Researcher: The target is an Immunity MXAN-0049 protein domain-containing protein from Flavobacteriales: MNKYYVLKSLVDNEDYFAEKVNISEKGIYRESLSGVSLKSKNIKIELKKGKGKVKNNIENSLGIPIISELVSNSLLETCHNEIELYEVDVNMPTNSKYYFLNILDNIDAINFKDSLFVEIIPDTKVLSEVERLILDDFKIGSRQIFRLKHFNSEIIISQDLKNSLSKLQLSEFKFIPIEEFKYKAGTLNRY

The starting design is a 64-residue minibinder: MEKIIERLIDLAKTSADKKEAIEYARMALRLVDEMAEYSDDPEKVKQFQNEVDEVFEEIEEEMR

Here is the predicted structure of the unmutated complex.
């Protein structure tokens, strides 16, 4: 049984938070949650009204995943075919470039028989609560980074990718083992 | 299914908390994606996708 982690950001009070995210086209955010490639679009993302210390992840009002060049290089070495990166205008001087991270795989990999959850509508497999999340390794295969088709708000990473990112020793990222992950509607965590 | 999508969009639009509004809009999107797999009414799916997109745009604060 392979180990998987939910990739989360940790936010300190002094960390940069962009109160506004300008996205060039309608639907880009929606499509990014659905595992759709955005290469055919003219994507422009601009952060505004941000204050605080800029680190290797940038928190923002939409909760989209924005990462530093350092982190993006680590991802490209491990899983370049599973992601897309689009440069973001942070609207302040920085020592690094920053990228919007688009995940290309929405995998139907939840083991619904062994998981414990609540559906929004019975028999739709669309989840509103997760008490125990169990994944199907055979459906995931060799993927390093992905979203779950029926619960696509979270980014899931492999043990190998978790190890690679951990070598960067970044305090702003948290890796929650899948067996410890829980979710309830109305109890949103910051990234 | 359509009534629940409409309710989740309404909840997202009327939520005072941006984090809750995003959560409701994401729930609606998951149902819209499920509907898109079964529905023979692509215009209704497109309508719901547009409504979800509008919620995400409205979550942005604008200062004037």
């Amino acid at each position: 049984m392979n180990k998987y982690y939910v990739l989360k950001s940790l936010v300190d009070n002094e960390d940069y938070f962009a109160e506004k995210v300008n996205i060039s086209e309608k639907g880009i955010y929606r499509e990014s949650l659905s595992g759709v490639s955005l290469k055919s679009k003219n994507i422009k993302i601009e952060l505004k009204k941000g204050k605080g210390k800029v680190k290797n992840n940038i928190e923002n009002s939409l909760g989209i995943p924005i990462i530093s060049e350092l982190v993006s290089n680590s991802l490209l070495e491990t899983c370049h075919n599973e992601i897309e990166l689009y440069e973001v205008d942070v609207n302040m001087p920085t020592n690094s470039k920053y990228y919007f991270l688009n995940i290309l795989d929405n995998i139907d990999a939840i083991n619904f028989k062994d998981s414990l959850f609540v559906e929004i509508i019975p028999d739709t497999k669309v989840l509103s609560e997760v008490e125990r999340l169990i994944l199907d390794d055979f459906k995931i295969g060799s993927r390093q980074i992905f979203r779950l088709k029926h619960f696509n708000s979270e980014i899931i990473i492999s043990q190998d990718l978790k190890n690679s990112l951990s070598k960067l020793q970044l305090s702003e990222f948290k890796f929650i083992p899948i067996e410890e992950f829980k979710y309830k509607a109305g109890t949103l965590n910051r990234y | 299914m359509e009534k629940i999508i409409e309710r989740l969009i309404d909840l997202a639009k009327t939520s005072a908390d941006k984090k809750e509004a995003i959560e409701y809009a994401r729930m609606a999107l998951r149902l819209v994606d499920e509907m898109a797999e079964y529905s023979d009414d692509p215009e209704k799916v497109k309508q719901f996708q547009n409504e979800v997109d509008e919620v995400f745009e409205e979550i942005e604060e604008e200062m004037r």

Where do they meet?

Modeller: The structures and outcomes here all come from computation, and none is measured. Binder helix 2 lies against target Leu33, Ser34, Val126 and Phe151. Helix 3 meets target Val21, Tyr29, Arg30 and Leu62, while helix 1 touches target Ile121.

Researcher: Call the best design so far the incumbent. Does Glu20Asp + Glu60Tyr in the binder weaken the interaction?

Modeller: Yes, it is predicted to weaken it. Binder Glu20, in helix 2, has no stable partner, while Glu60, in helix 3, rests against target Val21 and Leu62. The mutant cannot be placed reliably, so its contacts offer no explanation.

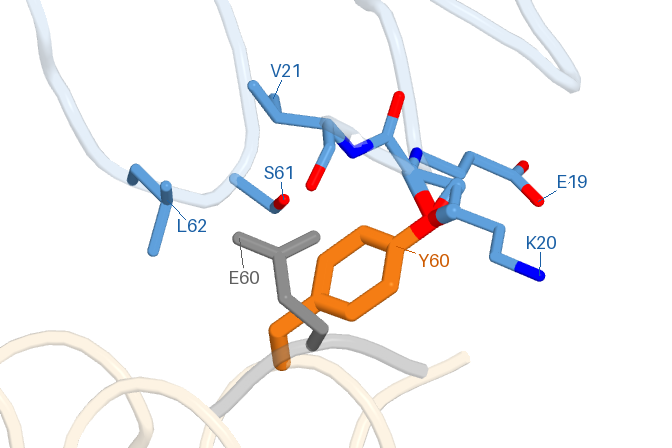
Glu60Tyr is shown near target Val21 and Leu62, with the old side chain gray, the new one orange and target residues blue. In every panel, a dashed line is a polar contact in that particular model; the text follows the consensus of the predictions, so the two can differ.

Researcher: Does Glu20Gln + Gln49Asn retain, exceed or fall short of the incumbent's binding?

Modeller: It falls short in the prediction. Binder Gln49, in helix 3, lies against target Arg30. The shorter asparagine might reach it less well, but the mutant's placement is uncertain and neither change is isolated.

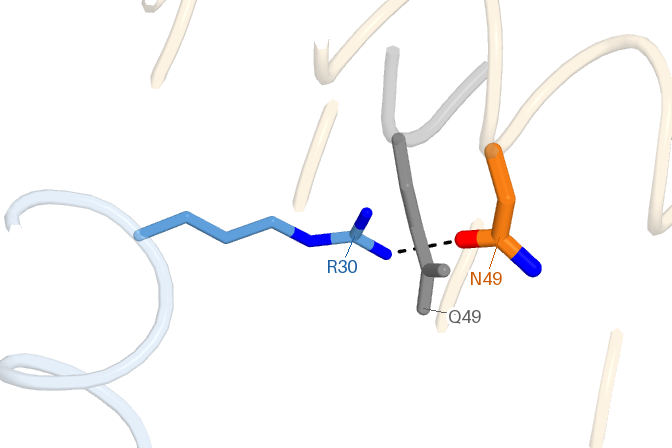
Gln49Asn is shown beside target Arg30.

Researcher: Suppose Glu34Tyr is introduced. What happens to binding?

Modeller: It is predicted to improve, making this mutant the incumbent. Binder Glu34, in helix 2, only grazes target Thr124, Val126 and His150, whereas tyrosine settles against the first two. The ring probably covers this partly nonpolar patch better than a carboxylate does. Binder Leu31 also gains contact with target Ile120.

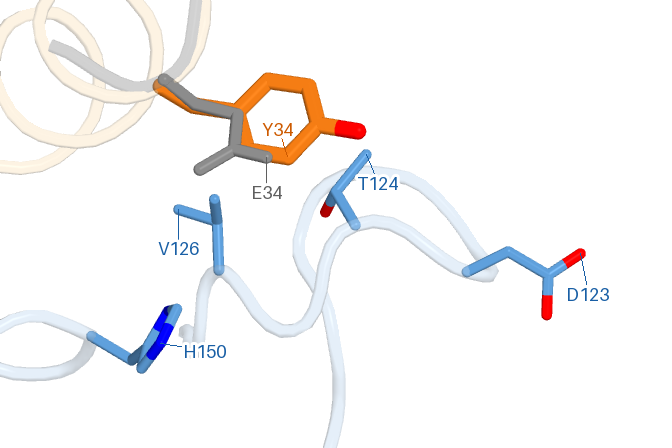
Glu34Tyr is shown with target Thr124, Val126 and His150.

Researcher: How would Glu20Asp + Tyr34Phe change the interaction?

Modeller: It is expected to weaken it. Phenylalanine keeps target Thr124 but loses Val126. In this incumbent, binder Glu20 forms a salt bridge with target Arg190, which aspartate lacks. Either the missing hydroxyl or the shorter acid could be responsible.

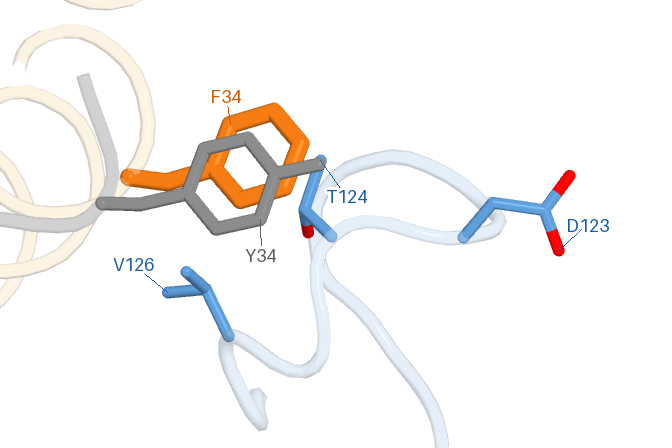
Tyr34Phe is shown with target Thr124 and Val126.

Researcher: Is binding preserved in the Gln49Ile mutant?

Modeller: No, predicted binding is reduced. Isoleucine still touches target Arg30, but the binder's own Arg30 loses contact with target Phe151 and Asn152, and binder Leu29 leaves target Leu33. The branched side chain may shift how the helices sit.

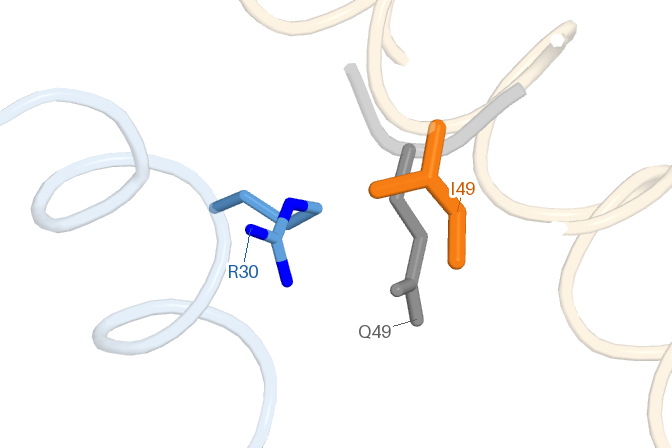
Gln49Ile is shown beside target Arg30.

Researcher: Does Arg30Gln + Glu60Met weaken the interaction?

Modeller: No, the modelled interaction is essentially unaffected, and the incumbent stays. Binder Arg30, in helix 2, hydrogen-bonds to the backbone of target Leu127, whereas glutamine bonds to the backbone of target Lys149 and His150. Methionine lies against target Val21, Ile23 and Leu62. The changes could both be neutral, or they could cancel.

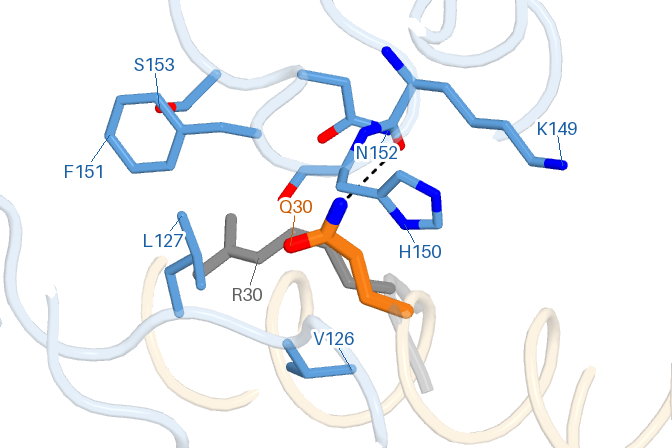
Arg30Gln is shown with target Val126, Leu127, Lys149 and His150.

Researcher: Does Arg26Tyr match, exceed or fall short of the incumbent?

Modeller: It roughly matches its predicted binding and is not kept. Binder Arg26, in helix 2, hydrogen-bonds to target Tyr29 and touches Leu33. Tyrosine keeps the latter contact and bonds to target Asn152 and Ser153 instead, while binder Asp33 loses its bond to target Ser34. Gains and losses seem to balance.

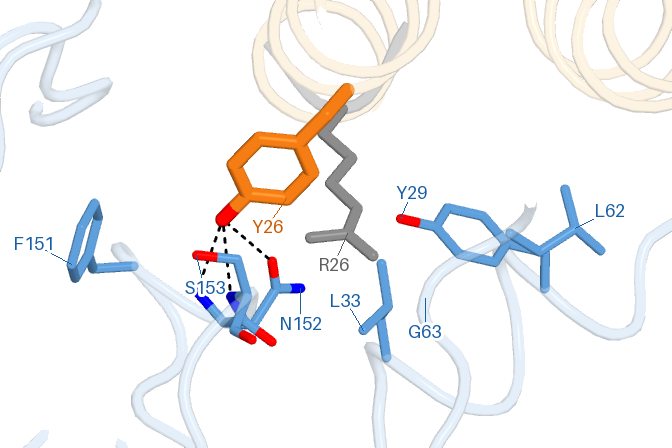
Arg26Tyr is shown with target Tyr29, Leu33, Asn152 and Ser153.

Researcher: Suppose Glu60Met is introduced alone. What happens?

Modeller: Predicted binding improves, and the change is kept. Glutamate touches target Val21 and Leu62 and bonds to the backbone of target Ile23. Methionine nestles against target Ile23 and Leu62, a greasy patch that plausibly prefers a flexible, uncharged chain. This suggests that Arg30Gln cancels the benefit when the two are paired.

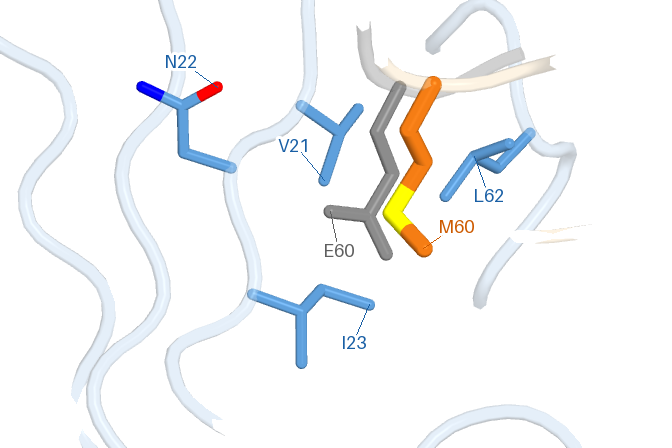
Glu60Met is shown with target Val21, Ile23 and Leu62.

Researcher: How would Lys18Thr + Phe56Met change the interaction?

Modeller: It is predicted to strengthen it, so both changes join the incumbent. Binder position 18, in helix 2, goes from skimming target Glu19 to skimming Ser61. In helix 3, binder Phe56 contacts target Tyr29 and Arg30, and methionine keeps only Tyr29. These contacts do not explain the gain or show which change supplies it.

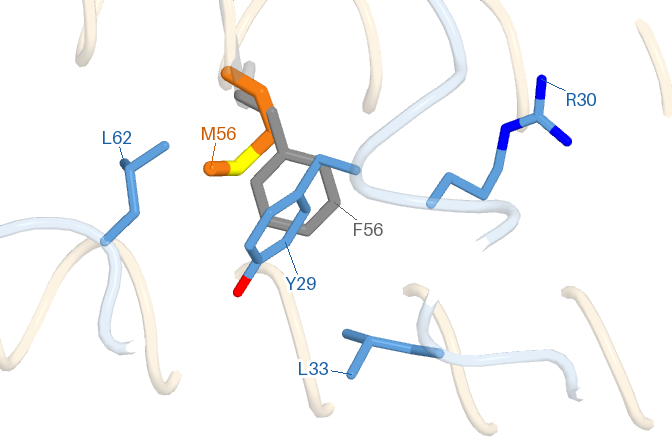
Phe56Met is shown with target Tyr29 and Arg30.

Researcher: Is binding preserved with Arg30Thr + Arg64Asn?

Modeller: No, predicted binding is greatly reduced. Threonine touches target Val126 and His150 but loses arginine's contacts with target Leu127, Phe151 and Asn152. At the binder's tail, Asn64 gains hydrogen bonds to target Lys20 and Lys49. Lost reach at binder position 30 seems the likelier cause, though it is not isolated.

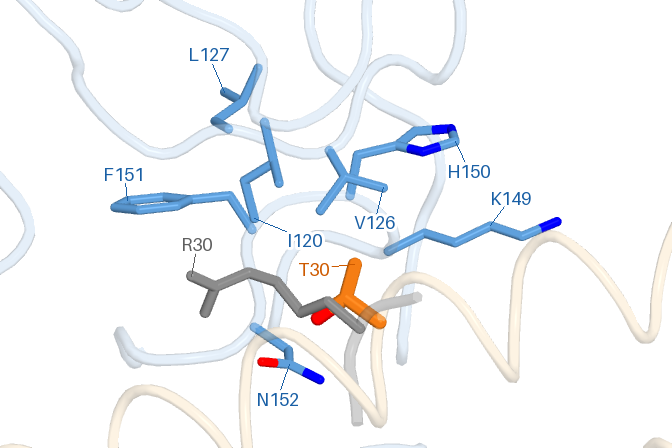
Arg30Thr is shown with target Val126, Leu127, His150 and Phe151.

Researcher: Does Glu61Lys weaken the interaction?

Modeller: Yes, the computed interaction weakens sharply. Binder Glu61, in helix 3, only brushes target Lys20, and lysine finds no lasting partner. Binder Arg26 also loses target Leu33. Reversing a charge near a target lysine may create repulsion, but direct contacts hardly account for so large a drop.

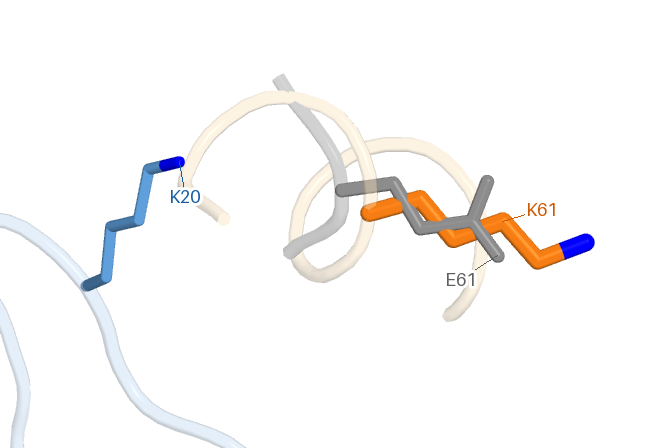
Glu61Lys is shown near target Lys20.

Researcher: Does Ile22Val + Tyr34Trp retain, exceed or fall short of the incumbent's binding?

Modeller: It is predicted to fall far short. Valine, in helix 2, still touches target Leu62. Tryptophan keeps target Thr124 and Val126 and adds a bond to the Thr124 backbone, while binder Asp33 loses target Ser34. With so much retained, the size of the loss is unexplained.

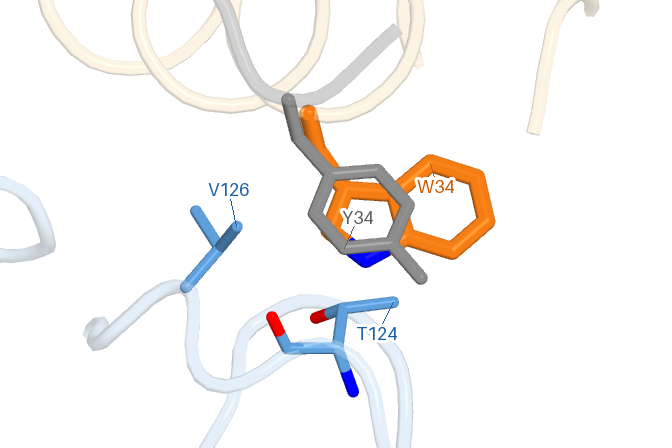
Tyr34Trp is shown with target Thr124 and Val126.

Researcher: Suppose Arg30Glu + Asp53Ala is introduced. What happens to binding?

Modeller: It is expected to weaken greatly, and no reliable arrangement emerges. In the incumbent, binder Arg30 bonds to the backbone of target Leu127, and binder Asp53, in helix 3, forms a salt bridge with target Arg30. Glutamate cannot donate arginine's hydrogen bonds and alanine has no charge, so either loss could matter.

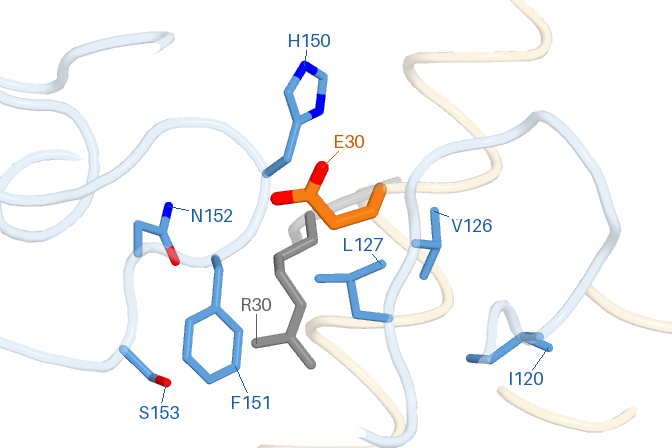
Arg30Glu is shown with target Val126, Leu127, Phe151 and Asn152.

Researcher: How would Arg26Lys + Glu57Gln change the interaction?

Modeller: It would weaken it severely, by prediction. Binder Arg26 bonds to target Tyr29 and the backbone of target Leu62 and Gly63, whereas lysine scarcely reaches Tyr29. Positive charge alone apparently cannot sustain that network. Glu57Gln, in helix 3, also loosens contact with target Lys26 and may share the blame.

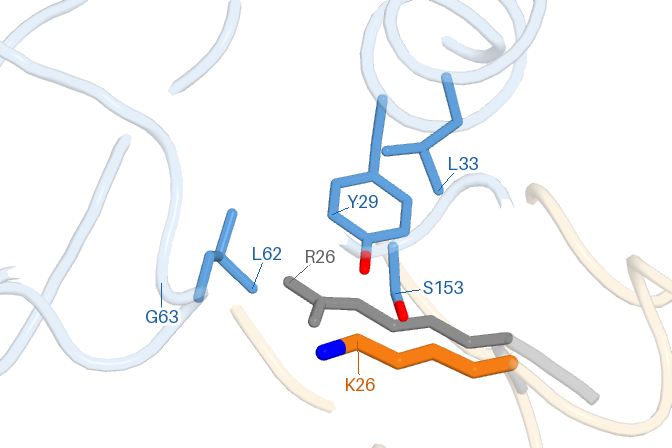
Arg26Lys is shown with target Tyr29, Leu62 and Gly63.

Researcher: Is binding preserved with Glu20Asp alone?

Modeller: Yes, predicted binding is essentially preserved, and the incumbent stays. Only a glancing contact with target Thr187 disappears. That casts suspicion on Glu60Tyr and Tyr34Phe in the earlier pairs, although those mutants have different backgrounds.

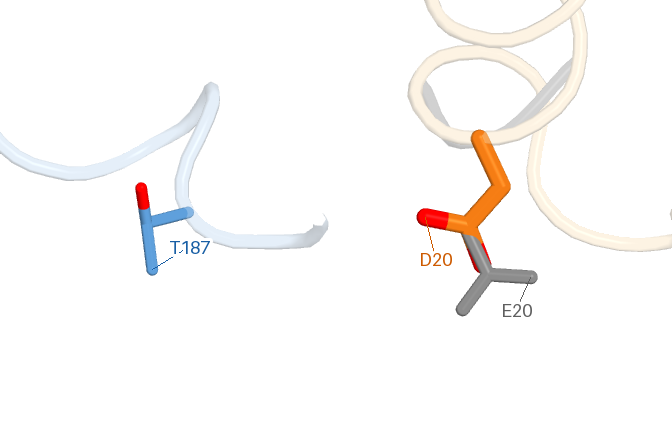
Glu20Asp is shown near target Thr187.

Researcher: Does Glu20Asp + Arg30Asn weaken the interaction?

Modeller: Yes, the modelled interaction weakens. Since Glu20Asp alone is neutral here, Arg30Asn is the likely cause. Asparagine touches target Val126 and bonds to Asn152, but seems too short to keep arginine's contacts with target Leu127 and Phe151.

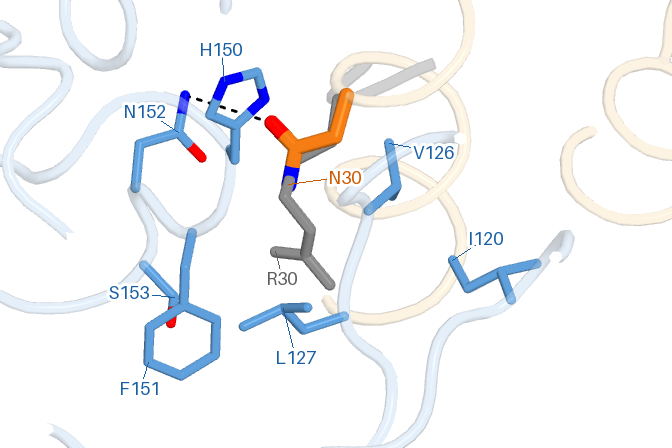
Arg30Asn is shown with target Val126, Leu127, Phe151 and Asn152.

Researcher: Does Ile4Thr + Lys13Phe retain, exceed or fall short of the incumbent's binding?

Modeller: It exceeds it in the prediction and becomes the incumbent. Both positions are in helix 1. Threonine touches target Ile121 as isoleucine does, and neither residue at binder position 13 engages the target consistently. The contacts leave the gain unexplained, and neither change can be credited alone.

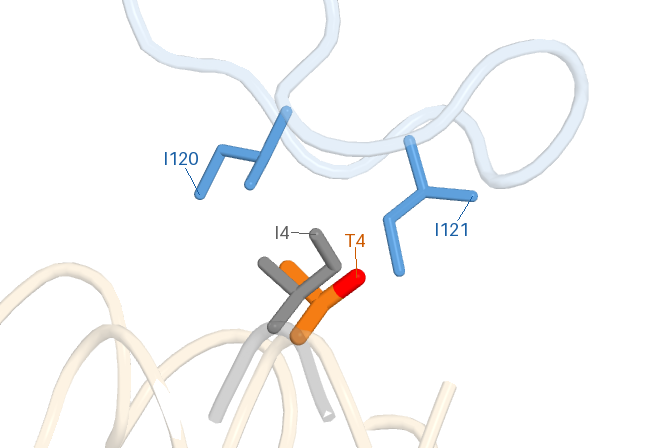
Ile4Thr is shown with target Ile120 and Ile121.

Researcher: Suppose Tyr34Leu + Asp53Ala is introduced. What happens?

Modeller: Predicted binding drops steeply, and the mutant has no dependable placement. It removes both the ring lying on target Thr124 and Val126 and the acid paired with target Arg30. Either could contribute.

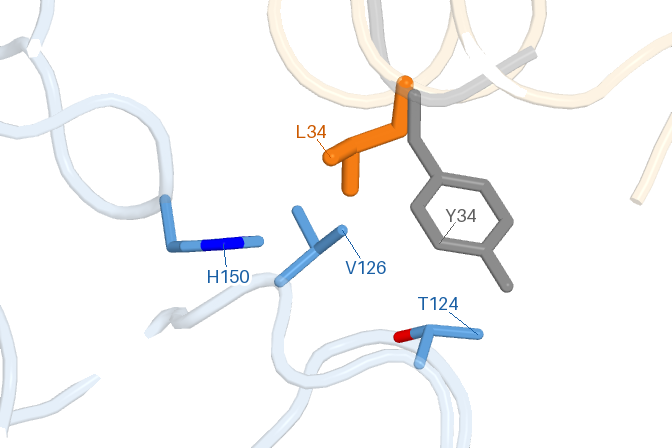
Tyr34Leu is shown overlaid on the earlier design's pose, with target Thr124, Val126 and His150.

Researcher: Which design is best overall?

Modeller: The one carrying Ile4Thr + Lys13Phe + Lys18Thr + Glu34Tyr + Phe56Met + Glu60Met. It is predicted to bind far better than the start, with a confidently modelled interface: MEKTIERLIDLAFTSADTKEAIEYARMALRLVDYMAEYSDDPEKVKQFQNEVDEVMEEIMEEMR

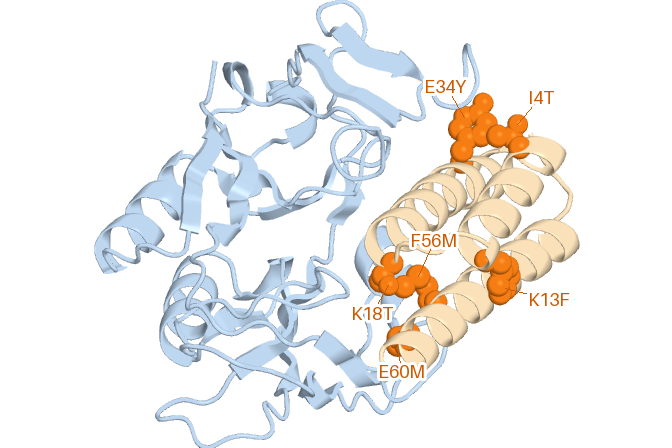
The whole final complex is shown with the target pale blue, the binder pale orange and side chains that differ from the start as orange spheres.

Researcher: What does this target want from a binder?

Modeller: The predictions favor a helix 2 with long hydrogen-bonding side chains. Binder Arg30 reaches target Leu127, Phe151 and Asn152, and binder Arg26 reaches target Tyr29 and the Leu62 backbone, though tyrosine is tolerated at position 26. Around them, the best design keeps binder Leu31 against target Ile120, Ile121 and Val126, and pairs binder Asp33, Glu37 and Asp53 with target Ser34, Lys149 and Arg30, respectively.

The clearest gains come from covering nonpolar surface, with binder Tyr34 on target Thr124 and Val126, and binder Met60 on target Ile23 and Leu62. Lys18Thr + Phe56Met and Ile4Thr + Lys13Phe are supported only as pairs.

In the binder, the predictions disfavor shorter side chains at 30, isoleucine at 49 and lysine at 61. Replacing Tyr34, removing the Asp53 charge, or placing lysine at 26 or tyrosine at 60 also looks risky, though that evidence comes only from paired changes.